Designing a minibinder for a transglutaminase-like protein

The starting design is a 75-residue minibinder set against a transglutaminase-like domain-containing protein from Actinomycetota. All structures and effects described here come from computational prediction, scored at the interface, and none is measured.

Target: MTRYRVSHRTSYRYGLAVNDAYSVACLLPRPRPHQEVVDARVITDPVPDELDELLDVFGNRIVQIGVHHRHDAFDITATSTVDVGVQDVPDVAWSWEEVARRAAVLRGAESLAVGPYRASTSASTPVRRHDLLDALADKIFLRNRPIVEAVHALSHEIFESFVFDSTATDWATPVDTVLEQRRGVCQDFAHLAVAVLRRVGLPGSYISGYIETEPPPGQPKSIGADASHAWCSTWIPEHGWLDFDPTNDQLPPERHVTVGWGRDYADVAPVRGVVLGPSAQQIMTVAVDVSRVSPSPAAESGRSRN

Starting design: DDESIFIFDDGRTVDIDEMDKDEVIDALIRLFGVPKDERAIRLFERLYDLLYEGNNREEARKIIAELFKERRRRR

In silico complex, binder last:
């Protein structure tokens, strides 16, 4: 396992002081089979009148924050220490059609856990350019193709055929625009991958987290240079969720810290809320730092490494 | 004296008076989740009415606080 320390600071500065703010933050990493959370906390400035941690419907850790006094600034700082291992890639012969069929007939608790990720809604990942989406899907989901091979092909096709361009899109850009322009960022590519998966009847999950970036050789890593990252996963019967990162063409992801997942970005937005005040004017800044730390001696001795 | 209600999402802040009805509903769903029981639905509908028809800070605050309580109960 690799131990990461994450610091994520979101700062709001209001043009005119506000009197009440209610925020929901999805900034605390959740446990996974290959991710152990050593510690995680959120602090704010000013000190909040209310701060409650709970789980959302997807099992993500969220923090509800209320500030009910006059303030002109609001800082949220989330810090966490997380041990991340290597996700297993299943060696299964199931075709993608068989996985889609099994997902469609799930019952009980499994249907509740997987079902929300199978269908697009007008609120989550609407796509009108079915012609472009189908053309992409048909290129990838060949008849009888093994599921893991199909996921590799999906990841690679997005990586190779779409251009990473932080100037081309924003947080609200629809998948149609990404299909037409073939440009975007990690969020757009995760949404696109999920849209393709769902189009062919496969469950698709949007994952929010962090990725450690490496500085150019011989240069120190800049504080705040790491960014929030987005990738995706699909469900495989008897094995669970398989993550992949089409932005970097990685299956499984190698340097990724998971915060949470949902149907799209809106289910796992880092910070959202409502403000009661005289003006909407505000400046928001975000600084994220992801650093490797030495594994704890207990974590190393718990592995069959020697 | 009158205070506006602004919805913000990770880098954007919008006065609800500048949003159409569908945008407000979508933003509230994203903030508080999809209402699933009668009480949460009633609070959501009441908040929407207050936000659309006028700015009433005290009533809106109470409903927002109640929606946070309903979200916690629904866990």
């Amino acid at each position: 396992m690799t131990r990461y320390r994450v610091s994520h600071r979101t700062s709001y500065r209001y043009g005119l002081a506000v009197n009440d703010a209610y925020s929901v933050a999805c900034l605390l990493p959740r446990p996974r089979p290959h991710q152990e959370v050593v510690d995680a906390r959120v602090i704010t400035d000013p000190v909040p009148d209310e701060l409650d941690e709970l789980l959302d419907v997807f099992g993500n850790r969220i923090v509800q924050i209320g500030v009910h006094h006059r303030h002109d600034a609001f800082d949220i700082t989330a810090t966490s220490t997380v041990d991340v291992g290597v996700q297993d890639v299943p060696d299964v012969a199931w075709s993608w059609e068989e996985v889609a069929r099994r997902a469609a007939v799930l019952r009980g608790a499994e249907s509740l856990a997987v079902g929300p990720y199978r269908a697009s809604t007008s609120a989550s990942t609407p796509v009108r350019r079915h012609d472009l989406l189908d053309a992409l899907a048909d290129k990838i989901f060949l008849r009888n193709r093994p599921i893991v091979e199909a996921v590799h092909a999906l990841s690679h096709e997005i990586f190779e055929s779409f251009v990473f361009d932080s100037t081309a899109t924003d947080w609200a850009t629809p998948v149609d625009t990404v299909l037409e322009q073939r440009r975007g960022v990690c969020q757009d590519f995760a949404h696109l991958a999920v849209a393709v998966l769902r189009r062919v009847g496969l469950p698709g999950s949007y994952i929010s987290g962090y990725i450690e970036t490496e500085p150019p050789p011989g240069q120190p890593k800049s504080i705040g240079a790491d960014a929030s990252h987005a990738w995706c996963s699909t469900w495989i019967p008897e094995h669970g969720w398989l993550d992949f990162d089409p932005t970097n063409d990685q299956l499984p992801p190698e340097r990724h810290v998971t915060v949470g997942w949902g149907r799209d970005y809106a289910d796992v937005a880092p910070v959202r809320g409502v403000v009661l005040g005289p003006s909407a004017q505000q400046i928001m800044t975000v600084a994220v730092d992801v650093s490797r730390v030495s594994p704890s001696p207990a974590a190393e001795s718990g592995r069959s490494r020697n | 004296d009158d205070e506006s209600i602004f919805i913000f999402d990770d880098g954007r802040t919008v006065d609800i008076d500048e949003m159409d009805k569908d945008e407000v509903i979508d933003a509230l769903i994203r903030l508080f989740g999809v209402p699933k029981d009668e009480r949460a639905i009633r609070l959501f509908e009441r908040l929407y009415d207050l936000l659309y028809e006028g700015n009433n800070r005290e009533e809106a605050r109470k409903i927002i606080a109640e929606l946070f309580k309903e979200r916690r109960r629904r866990r």

The binder's first strand pairs with the target's Gly273 to Gly277 through backbone hydrogen bonds. Its first helix rests near the target's Arg272, and its third lies across the target's Tyr22, Val24 and Gln64.

1. F68Q replaces the third-helix phenylalanine that contacts the target's Tyr22, Val24 and Gln64. The candidate scores below the starting design. No reliable pose emerges, but a polar amide probably covers this largely nonpolar patch less well than a ring.

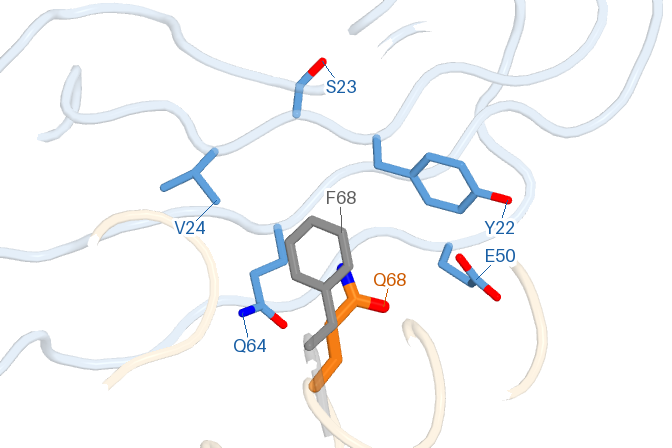
F68Q near the target's Tyr22, Val24 and Gln64, with the old side chain gray, the new one orange and target residues blue. The close-ups each come from a single predicted structure, whose polar contacts are dashed; the description keeps to bonds found in a majority of the models.

2. D9G+R57A alters Asp9, which grazes the target's Trp171, Tyr265 and Arg272, and Arg57, which has no consistent target contact. The score is essentially unchanged. Gly9 brushes much the same surface and Ala57 just reaches the target's Leu276, suggesting that neither original side chain contributes much here.

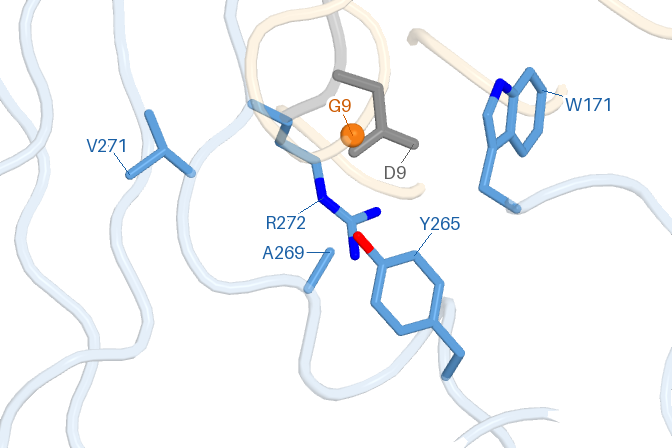
D9G beside the target's Trp171, Tyr265 and Arg272.

3. In F6D+R61K, the outgoing Phe6 lies against the target's Val275 and Pro278 to Ala280, while Arg61 forms a salt bridge with the target's Asp20 and touches Leu276. This candidate scores level with the start. Asp6 keeps only the backbone bond to Val275, and Lys61 keeps only the Leu276 contact. Gains along the binder's first strand may offset these losses.

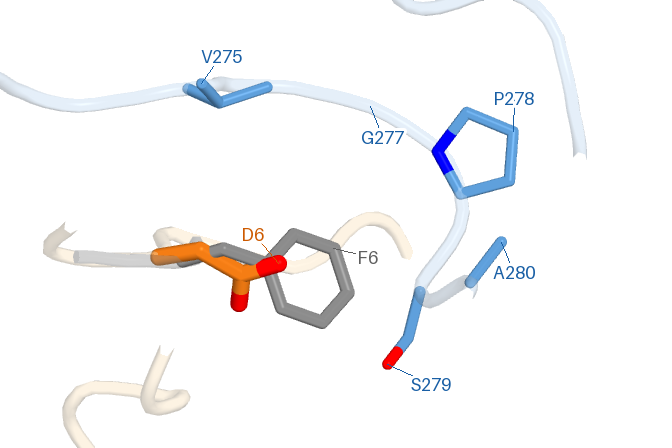
F6D beside the target's Val275 and Gly277 to Ala280.

4. E3S+R30Y changes Glu3, hydrogen-bonded to the target's Asn19, and Arg30, which touches the target's Ala266 and bonds through its backbone to Arg272. The pair is predicted to diminish binding greatly. The binder's placement becomes uncertain. A lost hydrogen bond or a crowding tyrosine ring could be responsible, and the two cannot be separated.

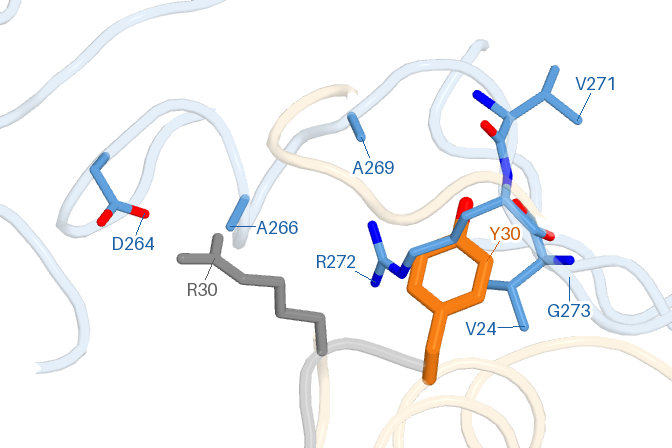
R30Y, overlaid on the earlier design's pose, near the target's Ala266 and Arg272.

5. F6K returns to the ring beside the target's Pro278 to Ala280. This change is predicted to boost binding, and it is carried forward. Lys6 retains the backbone bond to Val275, touches Ser279 and hydrogen-bonds to the backbone of Ala280. The binder's Ser4 and Asp9 also gain hydrogen bonds. This loop apparently suits a long hydrogen-bond donor, which neither phenylalanine nor aspartate provides.

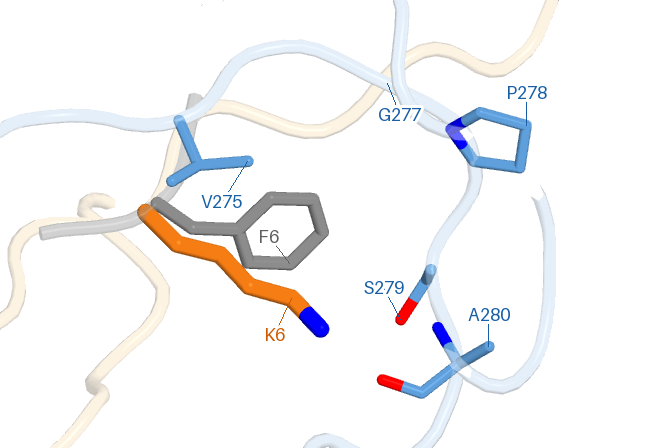
F6K alongside the target's Val275, Ser279 and Ala280.

6. D9E lengthens Asp9, which now hydrogen-bonds to the target's Tyr265 and contacts Trp171 and Arg272. The score hardly moves, so Asp9 stays. Glu9 touches Tyr265, Ala269 and Arg272, while the binder's Asp10 picks up a bond to Tyr265, perhaps compensating for the one lost.

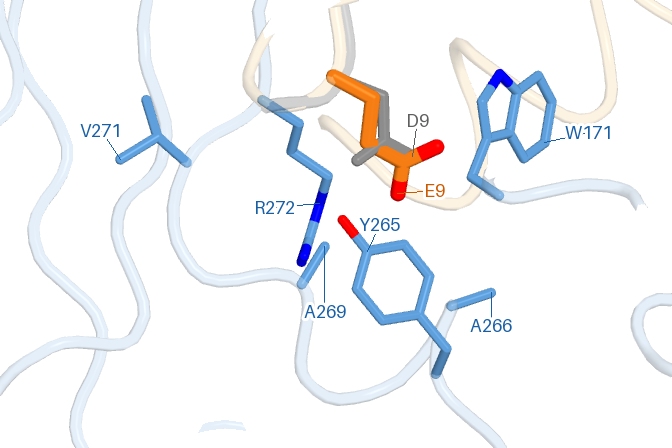
D9E among the target's Trp171, Tyr265, Ala269 and Arg272.

7. I5T+L31H replaces Ile5, which rests on the target's Leu276, and Leu31, which meets the target's Val24 and Arg272 to Val274. The result is far inferior by the score, with no dependable pose. Both changes put polar groups at nonpolar contacts, a plausible cost, though neither can be singled out.

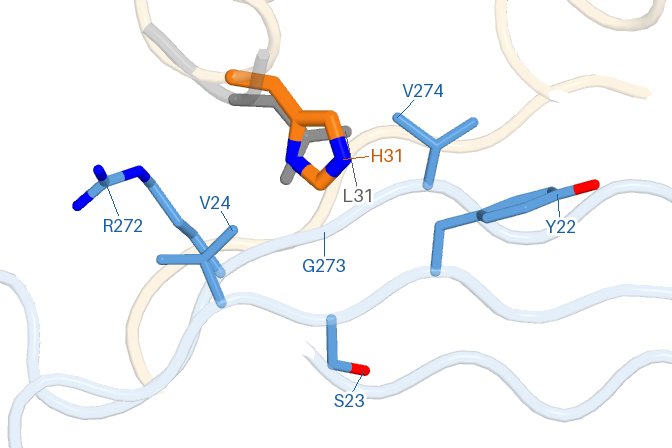
L31H near the target's Val24 and Arg272 to Val274.

8. F8M exchanges the ring that sits against the target's Tyr12 and Arg272 to Val275. The candidate scores below the best design so far. Met8 preserves the backbone bond to Gly273 and still touches Tyr12 and Val275, but loses Arg272 and Val274. A flexible chain seems to fill this site less fully than a flat ring.

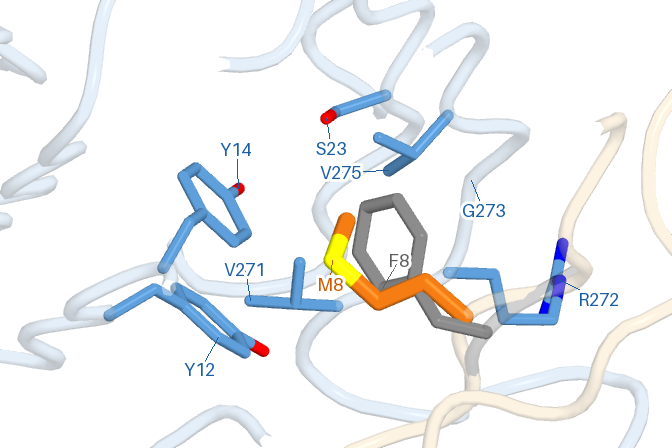
F8M among the target's Tyr12, Arg272, Gly273 and Val275.

9. R30S+L31I changes two first-helix neighbors, Arg30 by the target's Ala266 and Arg272, and Leu31 by its Val24 and Arg272 to Val274. Together they score above the best design so far, and both are kept. Ser30 hydrogen-bonds to Arg272 and the backbone of Ala266. Ile31 touches only Arg272 and Gly273, while the binder's Phe32 gains Val274. Removing a positive charge beside Arg272 may help, but the credit belongs to the pair.

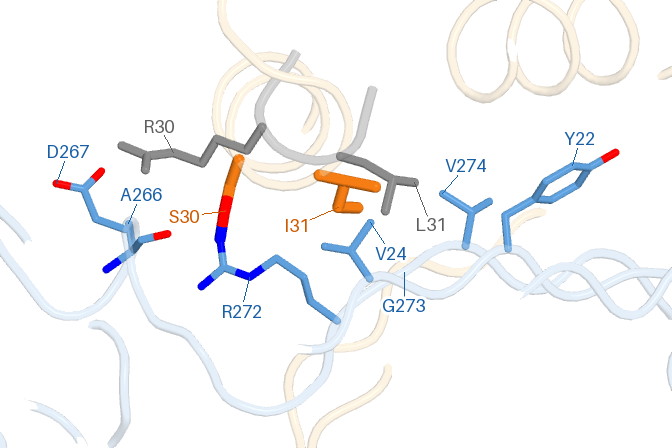
R30S+L31I beside the target's Ala266, Arg272, Gly273 and Val274.

10. A27I enlarges a first-helix alanine that has no stable contact with the target. By the score it is inferior. Ile27 only skims the target's Arg272, and the contacts do not explain the decline.

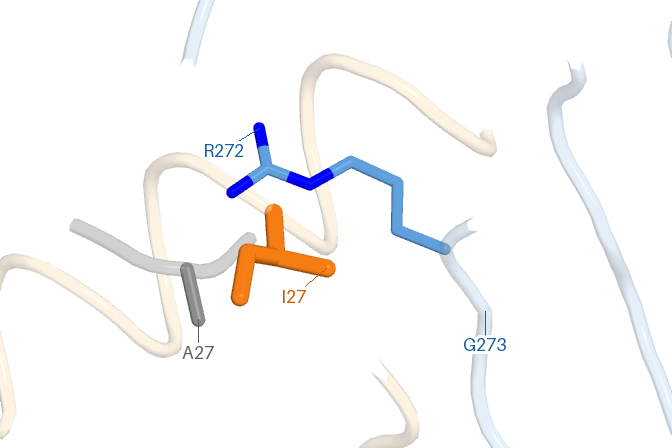
A27I near the target's Arg272 and Gly273.

11. G33K adds a side chain to a loop glycine that makes no regular target contact. Predicted binding gets a large boost, and this becomes the best design so far. Lys33 forms a salt bridge with the target's Asp56 and a hydrogen bond to the backbone of Asp267. These new interactions seem to outweigh its closeness to the positive Arg272.

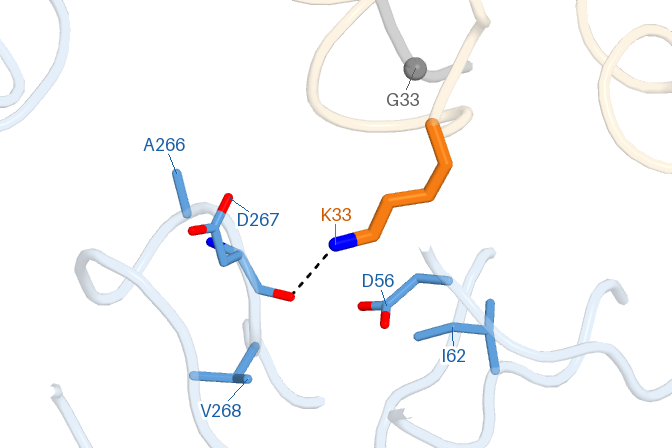
G33K near the target's Asp56 and Asp267.

12. S4D replaces a serine that touches the target's Ser279 and bonds to Gly277 through both backbone and side chain. It scores far below the best design so far. Asp4 keeps the backbone pairing and bonds to Ser279, but the second Gly277 bond disappears, as does the link from the binder's Lys6 to Ala280. A likely reason is that a carboxylate, unlike a hydroxyl, cannot donate a hydrogen bond.

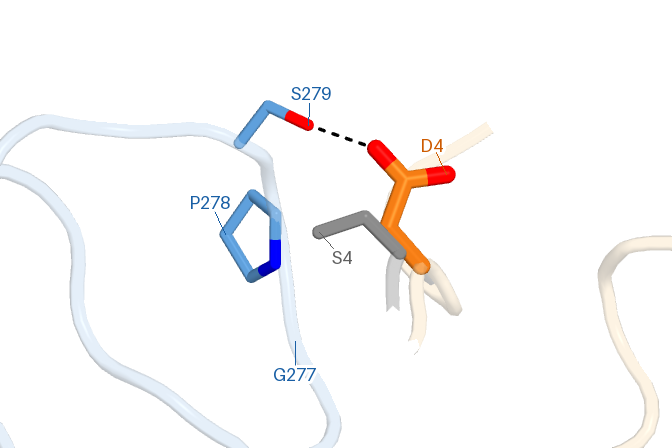
S4D beside the target's Gly277, Pro278 and Ser279.

13. D9F puts a ring in place of the aspartate that bonds to the target's Tyr265 and touches Trp171 and Arg272. The change is predicted to diminish binding sharply. Phe9 retains Trp171 and Arg272 but loses Tyr265, and contacts shift elsewhere. Since glutamate and, in a pair, glycine were tolerated, nonpolar bulk is a likelier cause than the missing bond alone.

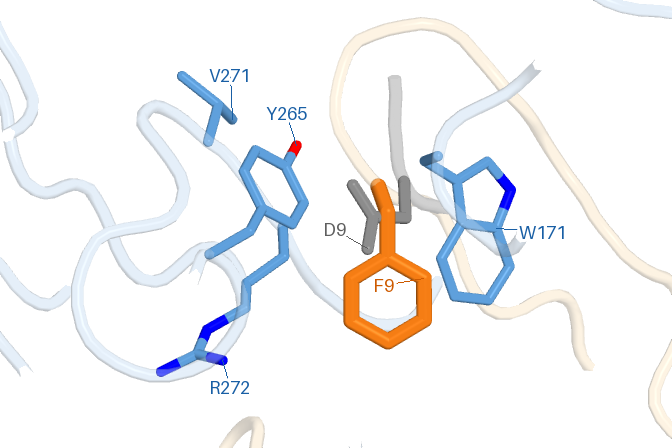
D9F among the target's Trp171, Tyr265 and Arg272.

14. E23N neutralizes a first-helix glutamate with no lasting target contact. The score stays about the same, and the change is not kept. Asn23 likewise makes no steady contact, which probably explains the indifference.

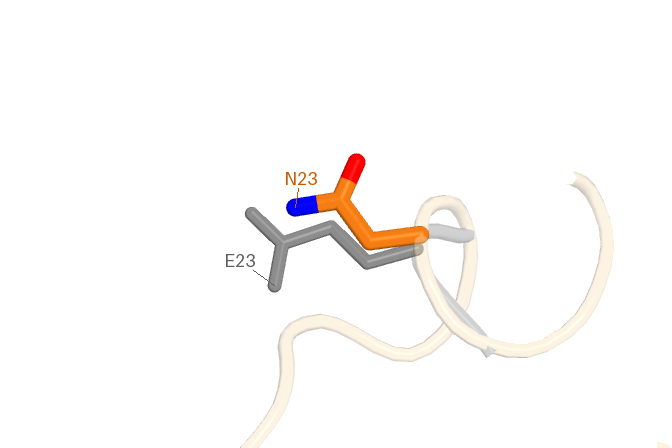
E23N, with no target residue close enough to be drawn.

The best design overall is candidate 11, which carries F6K+R30S+L31I+G33K. It scores far above the start, and its interface is confidently predicted.

Final design: DDESIKIFDDGRTVDIDEMDKDEVIDALISIFKVPKDERAIRLFERLYDLLYEGNNREEARKIIAELFKERRRRR

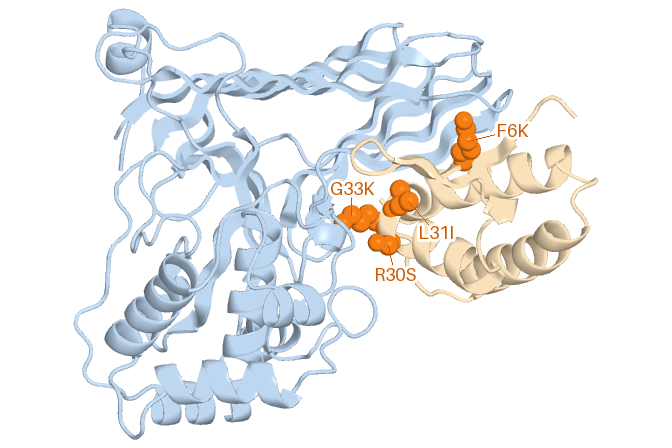
The final complex, with the target pale blue, the binder pale orange and side chains that differ from the start as orange spheres.

The predictions favor a binder that pairs a strand with the target's Gly273 to Gly277 and supports it with hydrogen-bond donors, Ser4 toward Gly277 and Lys6 toward Ala280. They favor aromatic rings at binder positions 8 and 68, against the target's Tyr12 and Tyr22 respectively. Near the target's Arg272, the preferred pairing is a small polar residue at 30 with an aliphatic one at 31. The clearest single gain comes from a lysine at 33 that reaches the target's Asp56.

The predictions disfavor aspartate at binder position 4, phenylalanine at 9, isoleucine at 27, and giving up either ring for methionine at 8 or glutamine at 68. Serine at 3 with tyrosine at 30, and threonine at 5 with histidine at 31, are also best avoided, though each is known only as a pair.